# Sixteen Single Edits on a Minibinder Against RuvA

The target is the Holliday junction branch migration complex subunit RuvA, and the sequence shown may be one domain of it.

Target sequence: MIASLNGKIALLGADWAVIDVAGVGYKVFLTSAALSQIQNAKEVRLFTHLQVREDALTLFGFTTFEDLSIFETMLGVTGIGAKLALSLLSAFKAEELAAIIATGNEAMLCTVSGIGKKTASRIILELKDKVSRAWAAVPQSLAGTQDAEVLSALAALGYTQAEAARAVVGLPRDTTLSVEEKIRLALAGLGTA

Starting binder, 93 residues: RRKYLTKEEWRRIANDPSASRFMRRVLSIAIRLILRFVRRSAASGKRVEKVEDSDIEYAKGLIDKLGLSAEDREEAEKIILAFLDSVVKRLSQ

The predicted pose of the binder on its target:
């Protein structure tokens, strides 16, 4: 598979760029944020996903490995295609998207064209279960939520942000639990694979 | 004196249904102390820099409410005072 491209920017389109690597022009679809980042650069390194179809090969490119990882994870969700995944990463930075999913914020996901309530619920449910390690970048401070206090408490106990995020994702959504009870449950859950 | 528990030892107390009542109560105090610091930092917008005398008195007050024997109270203090040092060190980074 093509995992990365390092080359010169030959052309820029509305949602793509052509990257010249030793005389070969690769057309790569990008987020709006990535296009803005590279538009003034002579050379660029992109982390790539190659989509293979019966009659097409399509490249999707990202300026960070984290964005590529999140993109590929989203493709695993039923109803999320490459274009919709690209739209999500155009609307939200990786950290923001991870926080939206970790806190179950369906309303924020629904602001993206093509995502309704059903698809937003599926994104949150499936990504919570499938990819706890891939979402290691969940912001340490999620201001105004009990989950932020739980994350901070696990960090105070010496757990990594990745470990803490996985434990918080596994907590029940029962609003009757105190923050203390959530911390205890999260800490107990860190011993399970 | 101080008795430092590792993060794995704290996790085992939380996860093990056979953990003694004493250790479960010590864990509950530890969690309350973490929340005290996390909430203070959030309210002030400043990092916790050191353990204050008021923090030590608060912790001792929580231990006193357990009604422990003299031996168990001393053991709880060793664990909790070490915990305060560890937590503040991590939160100050």
């Amino acid at each position: 598979m093509i995992a990365s491209l390092n080359g010169k920017i030959a052309l820029l389109g509305a949602d793509w760029a052509v990257i010249d690597v030793a005389g070969v022009g690769y057309k790569v679809f990008l987020t709006s944020a990535a296009l803005s980042q590279i538009q003034n650069a002579k050379e660029v390194r992109l982390f790539t996903h190659l989509q293979v179809r019966e009659d097409a090969l399509t490249l999707f490119g990202f300026t960070t490995f984290e964005d590529l990882s999140i993109f590929e994870t989203m493709l695993g969700v039923t109803g999320i295609g490459a274009k919709l995944a690209l739209s999500l990463l155009s609307a939200f930075k990786a950290e923001e998207l991870a926080a939206i999913i970790a806190t179950g914020n369906e309303a924020m996901l629904c602001t993206v064209s093509g995502i309704g309530k059903k698809t937003a619920s599926r994104i949150i449910l499936e990504l919570k279960d499938k990819v706890s390690r891939a979402w290691a970048a969940v912001p340490q401070s999620l201001a105004g939520t009990q989950d932020a206090e739980v994350l901070s408490a696990l960090a105070a106990l010496g757990y990594t942000q990745a470990e803490a995020a996985r434990a918080v994702v596994g907590l029940p959504r029962d609003t009757t639990l105190s923050v203390e009870e959530k911390i205890r449950l999260a800490l107990a859950g860190l011993g399970t694979a | 004196r101080r008795k430092y528990l590792t993060k794995e030892e704290w996790r085992r107390i939380a996860n093990d249904p056979s953990a003694s009542r004493f250790m479960r109560r010590v864990l509950s105090i530890a969690i309350r102390l973490i929340l005290r610091f996390v909430r203070r930092s959030a309210a002030s917008g400043k990092r916790v820099e050191k353990v204050e005398d008021s923090d030590i008195e608060y912790a001792k007050g929580l231990i006193d409410k357990l009604g422990l024997s003299a031996e168990d109270r001393e053991e709880a203090e060793k664990i909790i005072l070490a915990f305060l040092d560890s937590v503040v060190k991590r939160l100050s980074q």

Every structure and every binding effect described here was computed with a model; none was measured in the laboratory.

## Trial 1: F83L

The starting design served as the first baseline, and each later edit was made on the best design so far. The first edit replaced F83, on the binder's helix 4, with leucine. F83 had packed its aromatic ring against L157 of the target, a nonpolar helix residue.

In terms of binding the target, F83L presumably made the binder superior to the baseline, so it was carried forward. L83 made only light contact with L157. Nearby, the binder's V87 picked up a contact with A156 of the target, while L35 lost one with I183. A likely reason is size: leucine stays nonpolar but is less bulky than phenylalanine, which may let the neighboring side chains settle better.

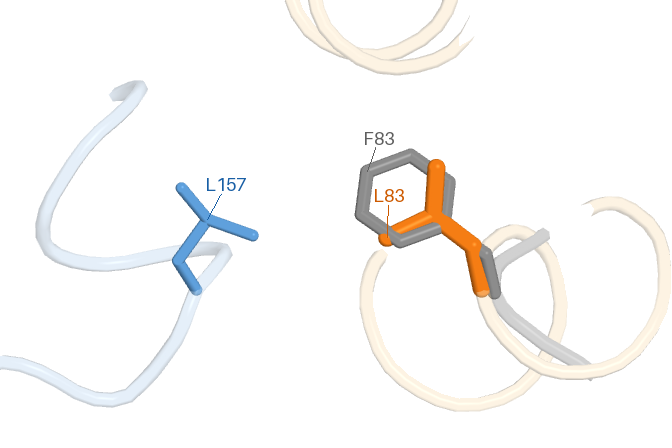
Close-up of F83L, with the old side chain in gray, the new one in orange and the target's L157 in blue. These views use one predicted model apiece and draw its polar contacts as dashes; the text counts only contacts that most of the models share.

## Trial 2: R90T

R90 also sits on helix 4 of the binder. In the baseline, its long side chain lay against A156, L157 and G158 of the target. The edit replaced it with threonine, which is much shorter and carries no charge.

Introducing R90T was predicted to leave binding to the target intact, and the baseline stayed as it was. T90 kept only the contact with A156, and V87 let go of that same alanine. Since R90 had no acidic partner on the target, its charge was probably doing little there, which may be why so much lost contact cost so little.

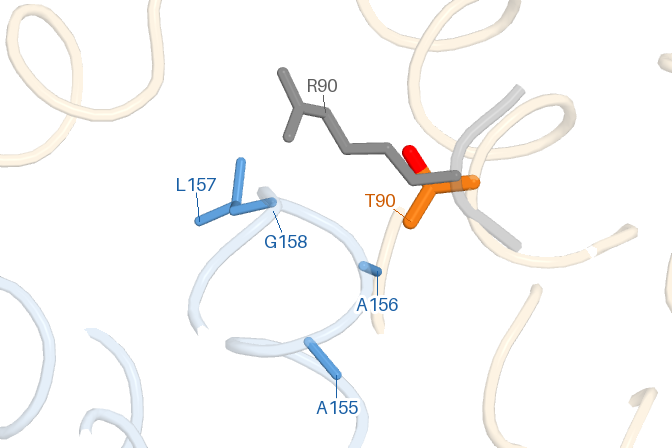
Close-up of R90T, with A155, A156, L157 and G158 of the target.

## Trial 3: I34W

I34, on helix 2 of the binder, packed against A153 and L157 of the target. The edit put tryptophan, the largest of the standard side chains, in place of this mid-sized, branched one.

Due to I34W, the interaction was predicted to be badly undermined, and the edit was dropped. The model could not place the altered binder on the target with any confidence, so there are no new contacts to read. The likeliest explanation is bulk: both residues are largely nonpolar, but tryptophan needs far more room than isoleucine had occupied.

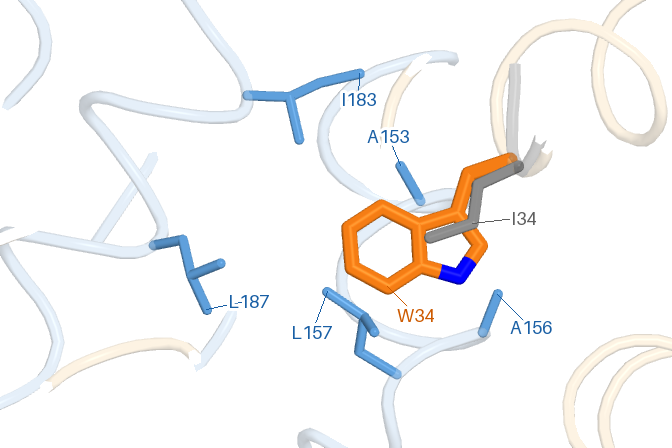
Close-up of I34W, the variant laid onto the earlier design's pose, with A153, A156, L157, I183 and L187 of the target.

## Trial 4: R11A

R11, on helix 1 of the binder, lay across L187, L190 and G191 of the target. These residues offer a nonpolar surface and no opposite charge. The edit cut the long, positively charged side chain back to alanine's single methyl group.

Binding of the binder to the target, given R11A, was predicted to rise, and the edit joined F83L in the baseline. A11 still touched L187 and L190, and the binder's N15 now reached G191. The gain probably reflects polarity: a small nonpolar side chain suits a leucine-rich patch better than a charged one that finds no partner there.

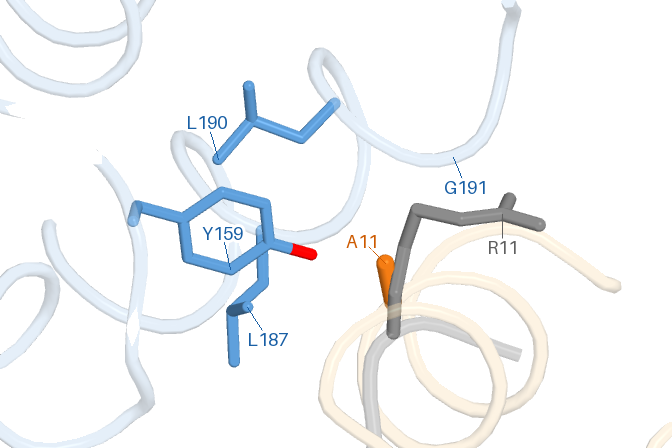
Close-up of R11A, with Y159, L187, L190 and G191 of the target.

## Trial 5: L27R

L27, on helix 2 of the binder, brushed lightly against R184 and L187 of the target. The edit replaced this nonpolar residue with arginine, bringing in a positive charge.

In the model, L27R rendered the binder far less sticky toward the target, and the edit was dropped. R27 packed against R184, placing two positive charges close together. The binder's L35 shifted as well, gaining E180 and I183 but losing E149, and A11 lost L187. Repulsion between the two arginines is the simplest explanation.

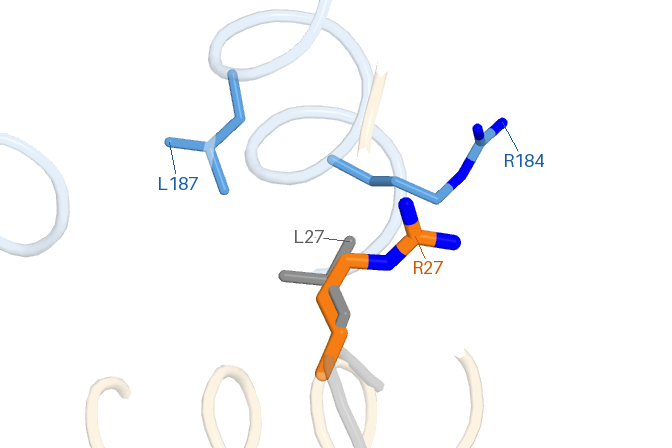
Close-up of L27R, with R184 and L187 of the target.

## Trial 6: E57D

E57 is on helix 3 of the binder and had no steady contact with the target. The edit to aspartate kept the negative charge and shortened the side chain by one carbon.

With E57D, the association of the binder with the target seemed to hold in the prediction, and the baseline did not change. D57 made no steady contact either. A mild edit away from the interface would be expected to matter little.

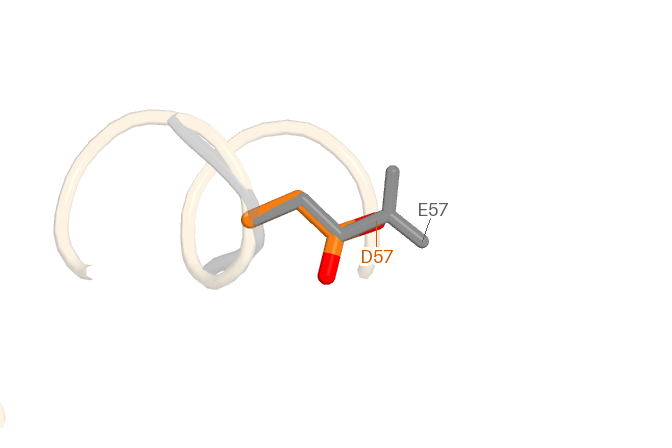
Close-up of E57D, where no target residue is close enough to be drawn.

## Trial 7: L83K

This edit returned to position 83, where the baseline now held leucine in light contact with L157 of the target. Lysine is longer and carries a positive charge.

In terms of binding the target, L83K presumably made the binder inferior to the baseline, and L83 was kept. K83 packed more fully on L157 than leucine had, yet two other binder residues, W10 and R90, lost their contacts with it. R32 gained a packing contact with E180 of the target. The likely trouble is a charged side chain set against a nonpolar residue, taking the place of better-suited neighbors.

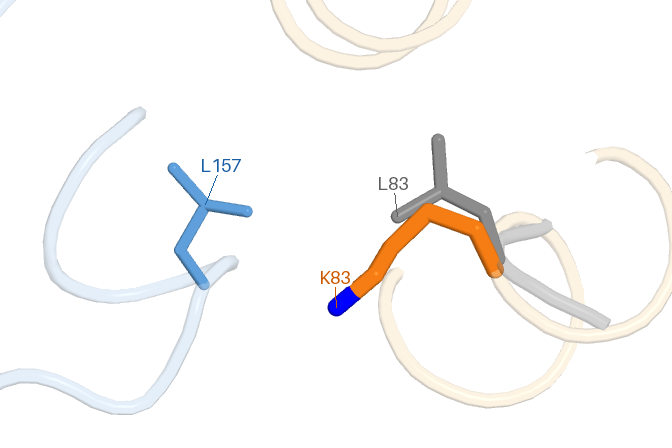
Close-up of L83K, with L157 of the target.

## Trial 8: Y58F

Y58, on helix 3 of the binder, had no steady contact with the target. The edit to phenylalanine removed the hydroxyl group and kept the aromatic ring.

Introducing Y58F was predicted to leave binding to the target intact, so the baseline stood. F58 also stayed clear of the target. With no contact before or after, the hydroxyl probably had no part in binding.

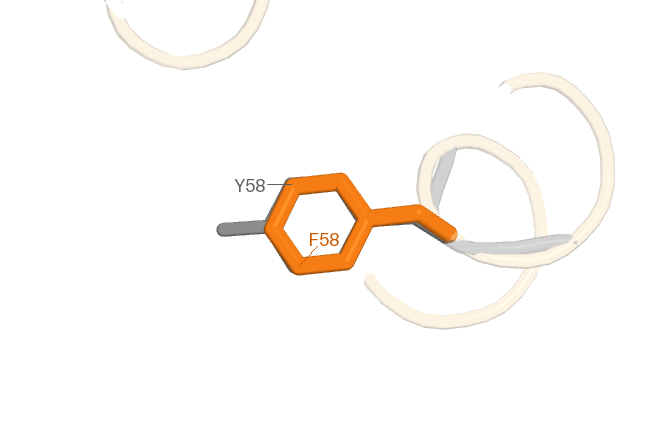
Close-up of Y58F, the old binder laid onto the new pose, where no target residue is close enough to be drawn.

## Trial 9: S28D

S28, on helix 2 of the binder, had hydrogen-bonded to the target's R184 in the starting design, but had no steady contact in the current baseline. The edit to aspartate introduced a negative charge near that arginine.

Due to S28D, the interaction was, by prediction, undisturbed, and the baseline was retained. D28 did form a salt bridge with R184. At the same time, R32 of the binder lost its salt bridge with E180, and V38 lost its contact with E149, while L35 gained one with E180. One attraction gained and another lost may roughly have canceled out.

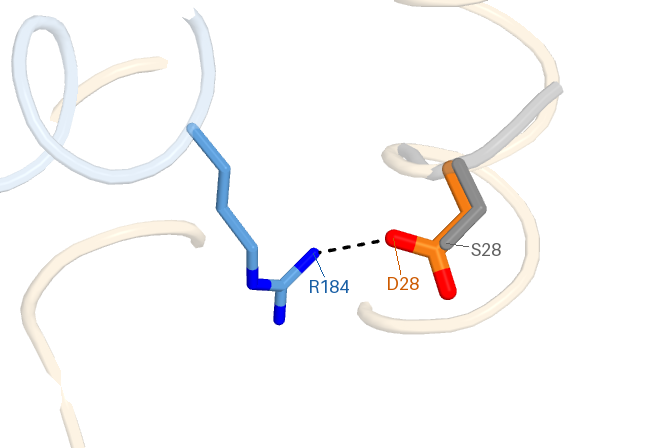
Close-up of S28D, with R184 of the target.

## Trial 10: N15K

N15, on helix 1 of the binder, packed against A188 and G191 of the target. The edit replaced a short, neutral polar side chain with a long, positively charged one.

Binding of the binder to the target, given N15K, was predicted to stay level, and the baseline was unchanged. K15 kept both contacts, added A193, and its side chain hydrogen-bonded to the backbone of G191. The contacts alone don't explain why these additions brought no predicted benefit.

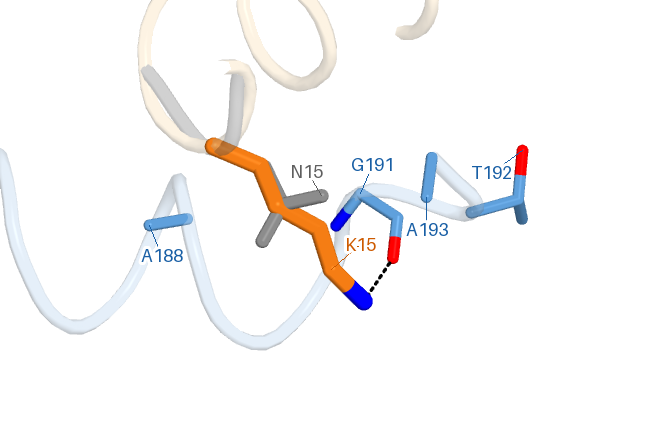
Close-up of N15K, with A188, G191, T192 and A193 of the target.

## Trial 11: N15E

The same N15, still resting on A188 and G191 of the target, was next changed to glutamate, which is negatively charged.

In the model, N15E rendered the binder no more or less sticky toward the target, and N15 stayed in the baseline. E15 held A188 and G191 and also reached T192, while V38 of the binder lost its contact with E149. As lysine had also left the prediction level, charge of either sign seems to matter little at this position.

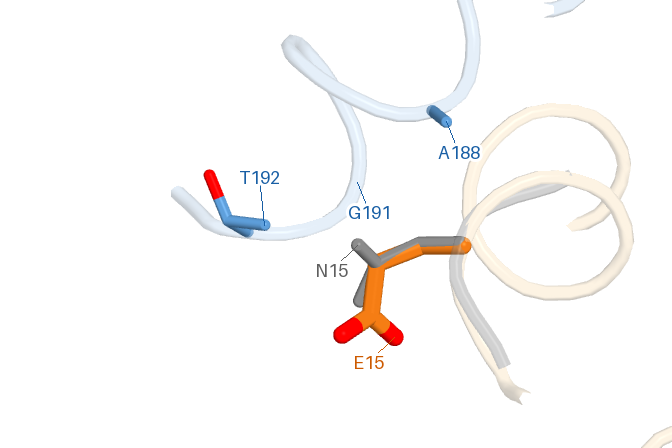
Close-up of N15E, the old binder laid onto the new pose, with A188, G191 and T192 of the target.

## Trial 12: L35F

L35, on helix 2 of the binder, packed against E149 and V179 of the target. The edit replaced it with phenylalanine, which is also nonpolar but has a bulkier, aromatic side chain.

With L35F, the association of the binder with the target seemed, by prediction, to deteriorate, and the edit was dropped. F35 kept both contacts and added E180 and I183. R32 also packed on E180, and V38 on A153. More contact did not mean better predicted binding here. The ring's extra bulk may have strained the fit, though the contacts don't show this directly.

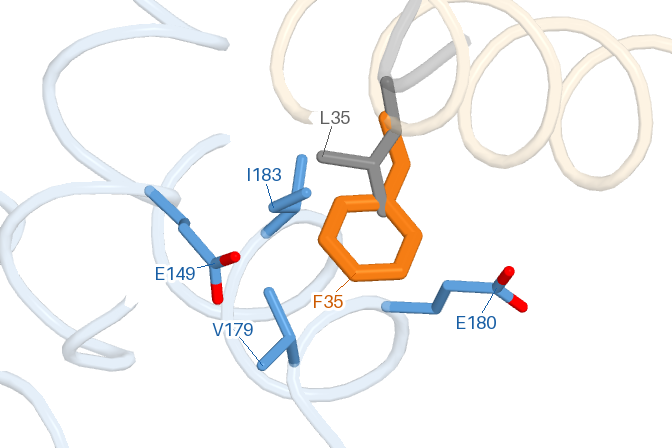
Close-up of L35F, with E149, V179, E180 and I183 of the target.

## Trial 13: N15L

A third edit at position 15 replaced the baseline asparagine, with its contacts to A188 and G191 of the target, with nonpolar leucine.

In terms of binding the target, N15L presumably made the binder on par with the baseline, which was kept. L15 touched A188, G191 and T192, and V38 again lost E149. With positive, negative and nonpolar replacements all level, this position appears tolerant, perhaps because it lies at the margin of the contact area.

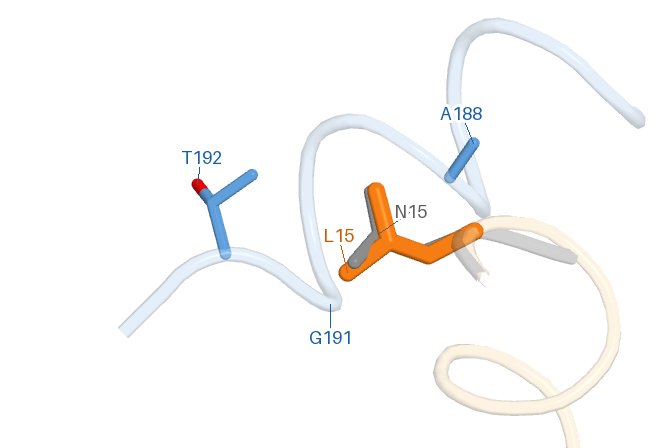
Close-up of N15L, with A188, G191 and T192 of the target.

## Trial 14: V38I

V38, on helix 2 of the binder, packed against E149 and S152 of the target. The edit to isoleucine added one carbon and kept the side chain branched and nonpolar.

Introducing V38I was predicted to leave binding to the target intact, and V38 remained. I38 kept S152 and exchanged E149 for A153. The two side chains are so alike in character that a level result is unsurprising.

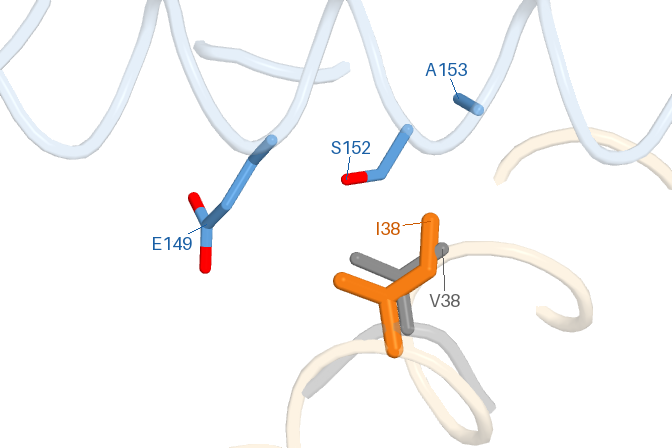
Close-up of V38I, with E149, S152 and A153 of the target.

## Trial 15: A11F

Position 11 came up again, now holding the alanine that touched L187 and L190 of the target. Phenylalanine is nonpolar too, but far larger.

Due to A11F, the interaction was predicted to be severely undermined, and A11 was kept. F11 touched L190 and G191 but no longer L187. Around it, A14 lost A188, N15 lost G191, and R32 lost its salt bridge with E180, while L35 gained I183. The ring was probably too bulky for the space and displaced its neighbors.

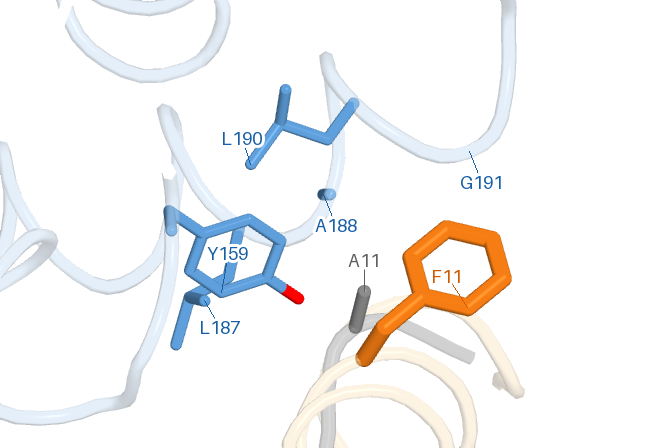
Close-up of A11F, with Y159, L187, A188, L190 and G191 of the target.

## Trial 16: R39Q

R39, on helix 2 of the binder, packed against E149 of the target and formed a salt bridge with it. Glutamine is polar but uncharged, so the edit removed the charge pairing.

Binding of the binder to the target, given R39Q, was predicted to stay level, and R39 was retained. Q39 still packed on E149 and formed a hydrogen bond with it. That polar contact may have been enough to make up for the lost salt bridge.

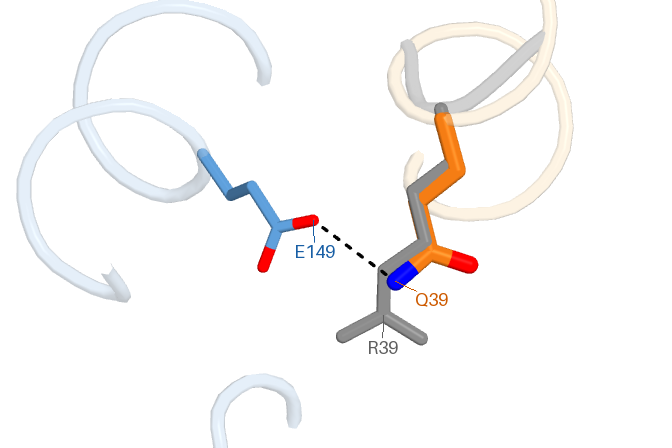
Close-up of R39Q, the old binder laid onto the new pose, with E149 of the target.

## The final design

The best design overall was the one reached in trial 4, which carries F83L and R11A. It was predicted to bind better than the starting design.

Final binder: RRKYLTKEEWARIANDPSASRFMRRVLSIAIRLILRFVRRSAASGKRVEKVEDSDIEYAKGLIDKLGLSAEDREEAEKIILALLDSVVKRLSQ

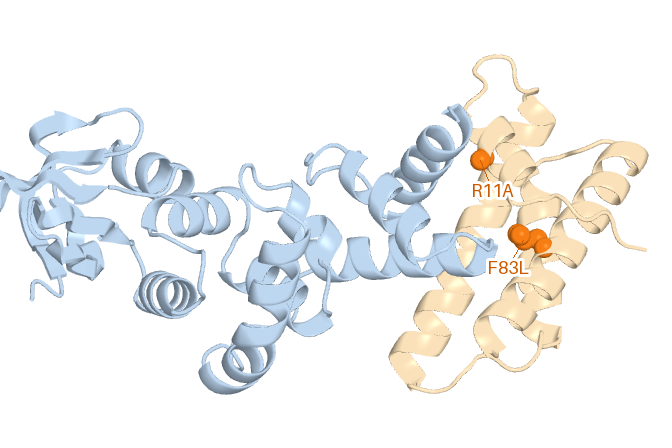
The whole final complex, with the target in pale blue, the binder in pale orange and the side chains that differ from the start as orange spheres.

## What this target wants from a binder

The predictions favor a snug, nonpolar core. I34 on A153 and L157, and L35 on E149 and V179, did best as mid-sized aliphatic residues, since larger aromatic ones lowered predicted binding. Position 11, facing L187 and L190, favored a small nonpolar residue: alanine outranked both arginine and phenylalanine. Position 83, near L157, favored leucine over phenylalanine and lysine. W10 and A14 also pack in this region but were never varied.

Around the core, the target offers acidic partners. K7 pairs with E163 and its side chain hydrogen-bonds to the backbone of G158, while R32 pairs with E180; neither was edited. At position 39, beside E149, either a positive charge or a neutral polar group served equally well. Positions 15, 38 and 90 tolerated the changes tried, so they offer room to adjust other properties.

What to avoid, by these predictions, is bulk at positions 11, 34 and 35, a positive charge at position 27 beside the target's R184, and charge against the nonpolar surface at positions 11 and 83. A new contact is not an improvement in itself: several edits gained contacts without any predicted gain in binding. Whether the final design truly binds RuvA remains to be tested.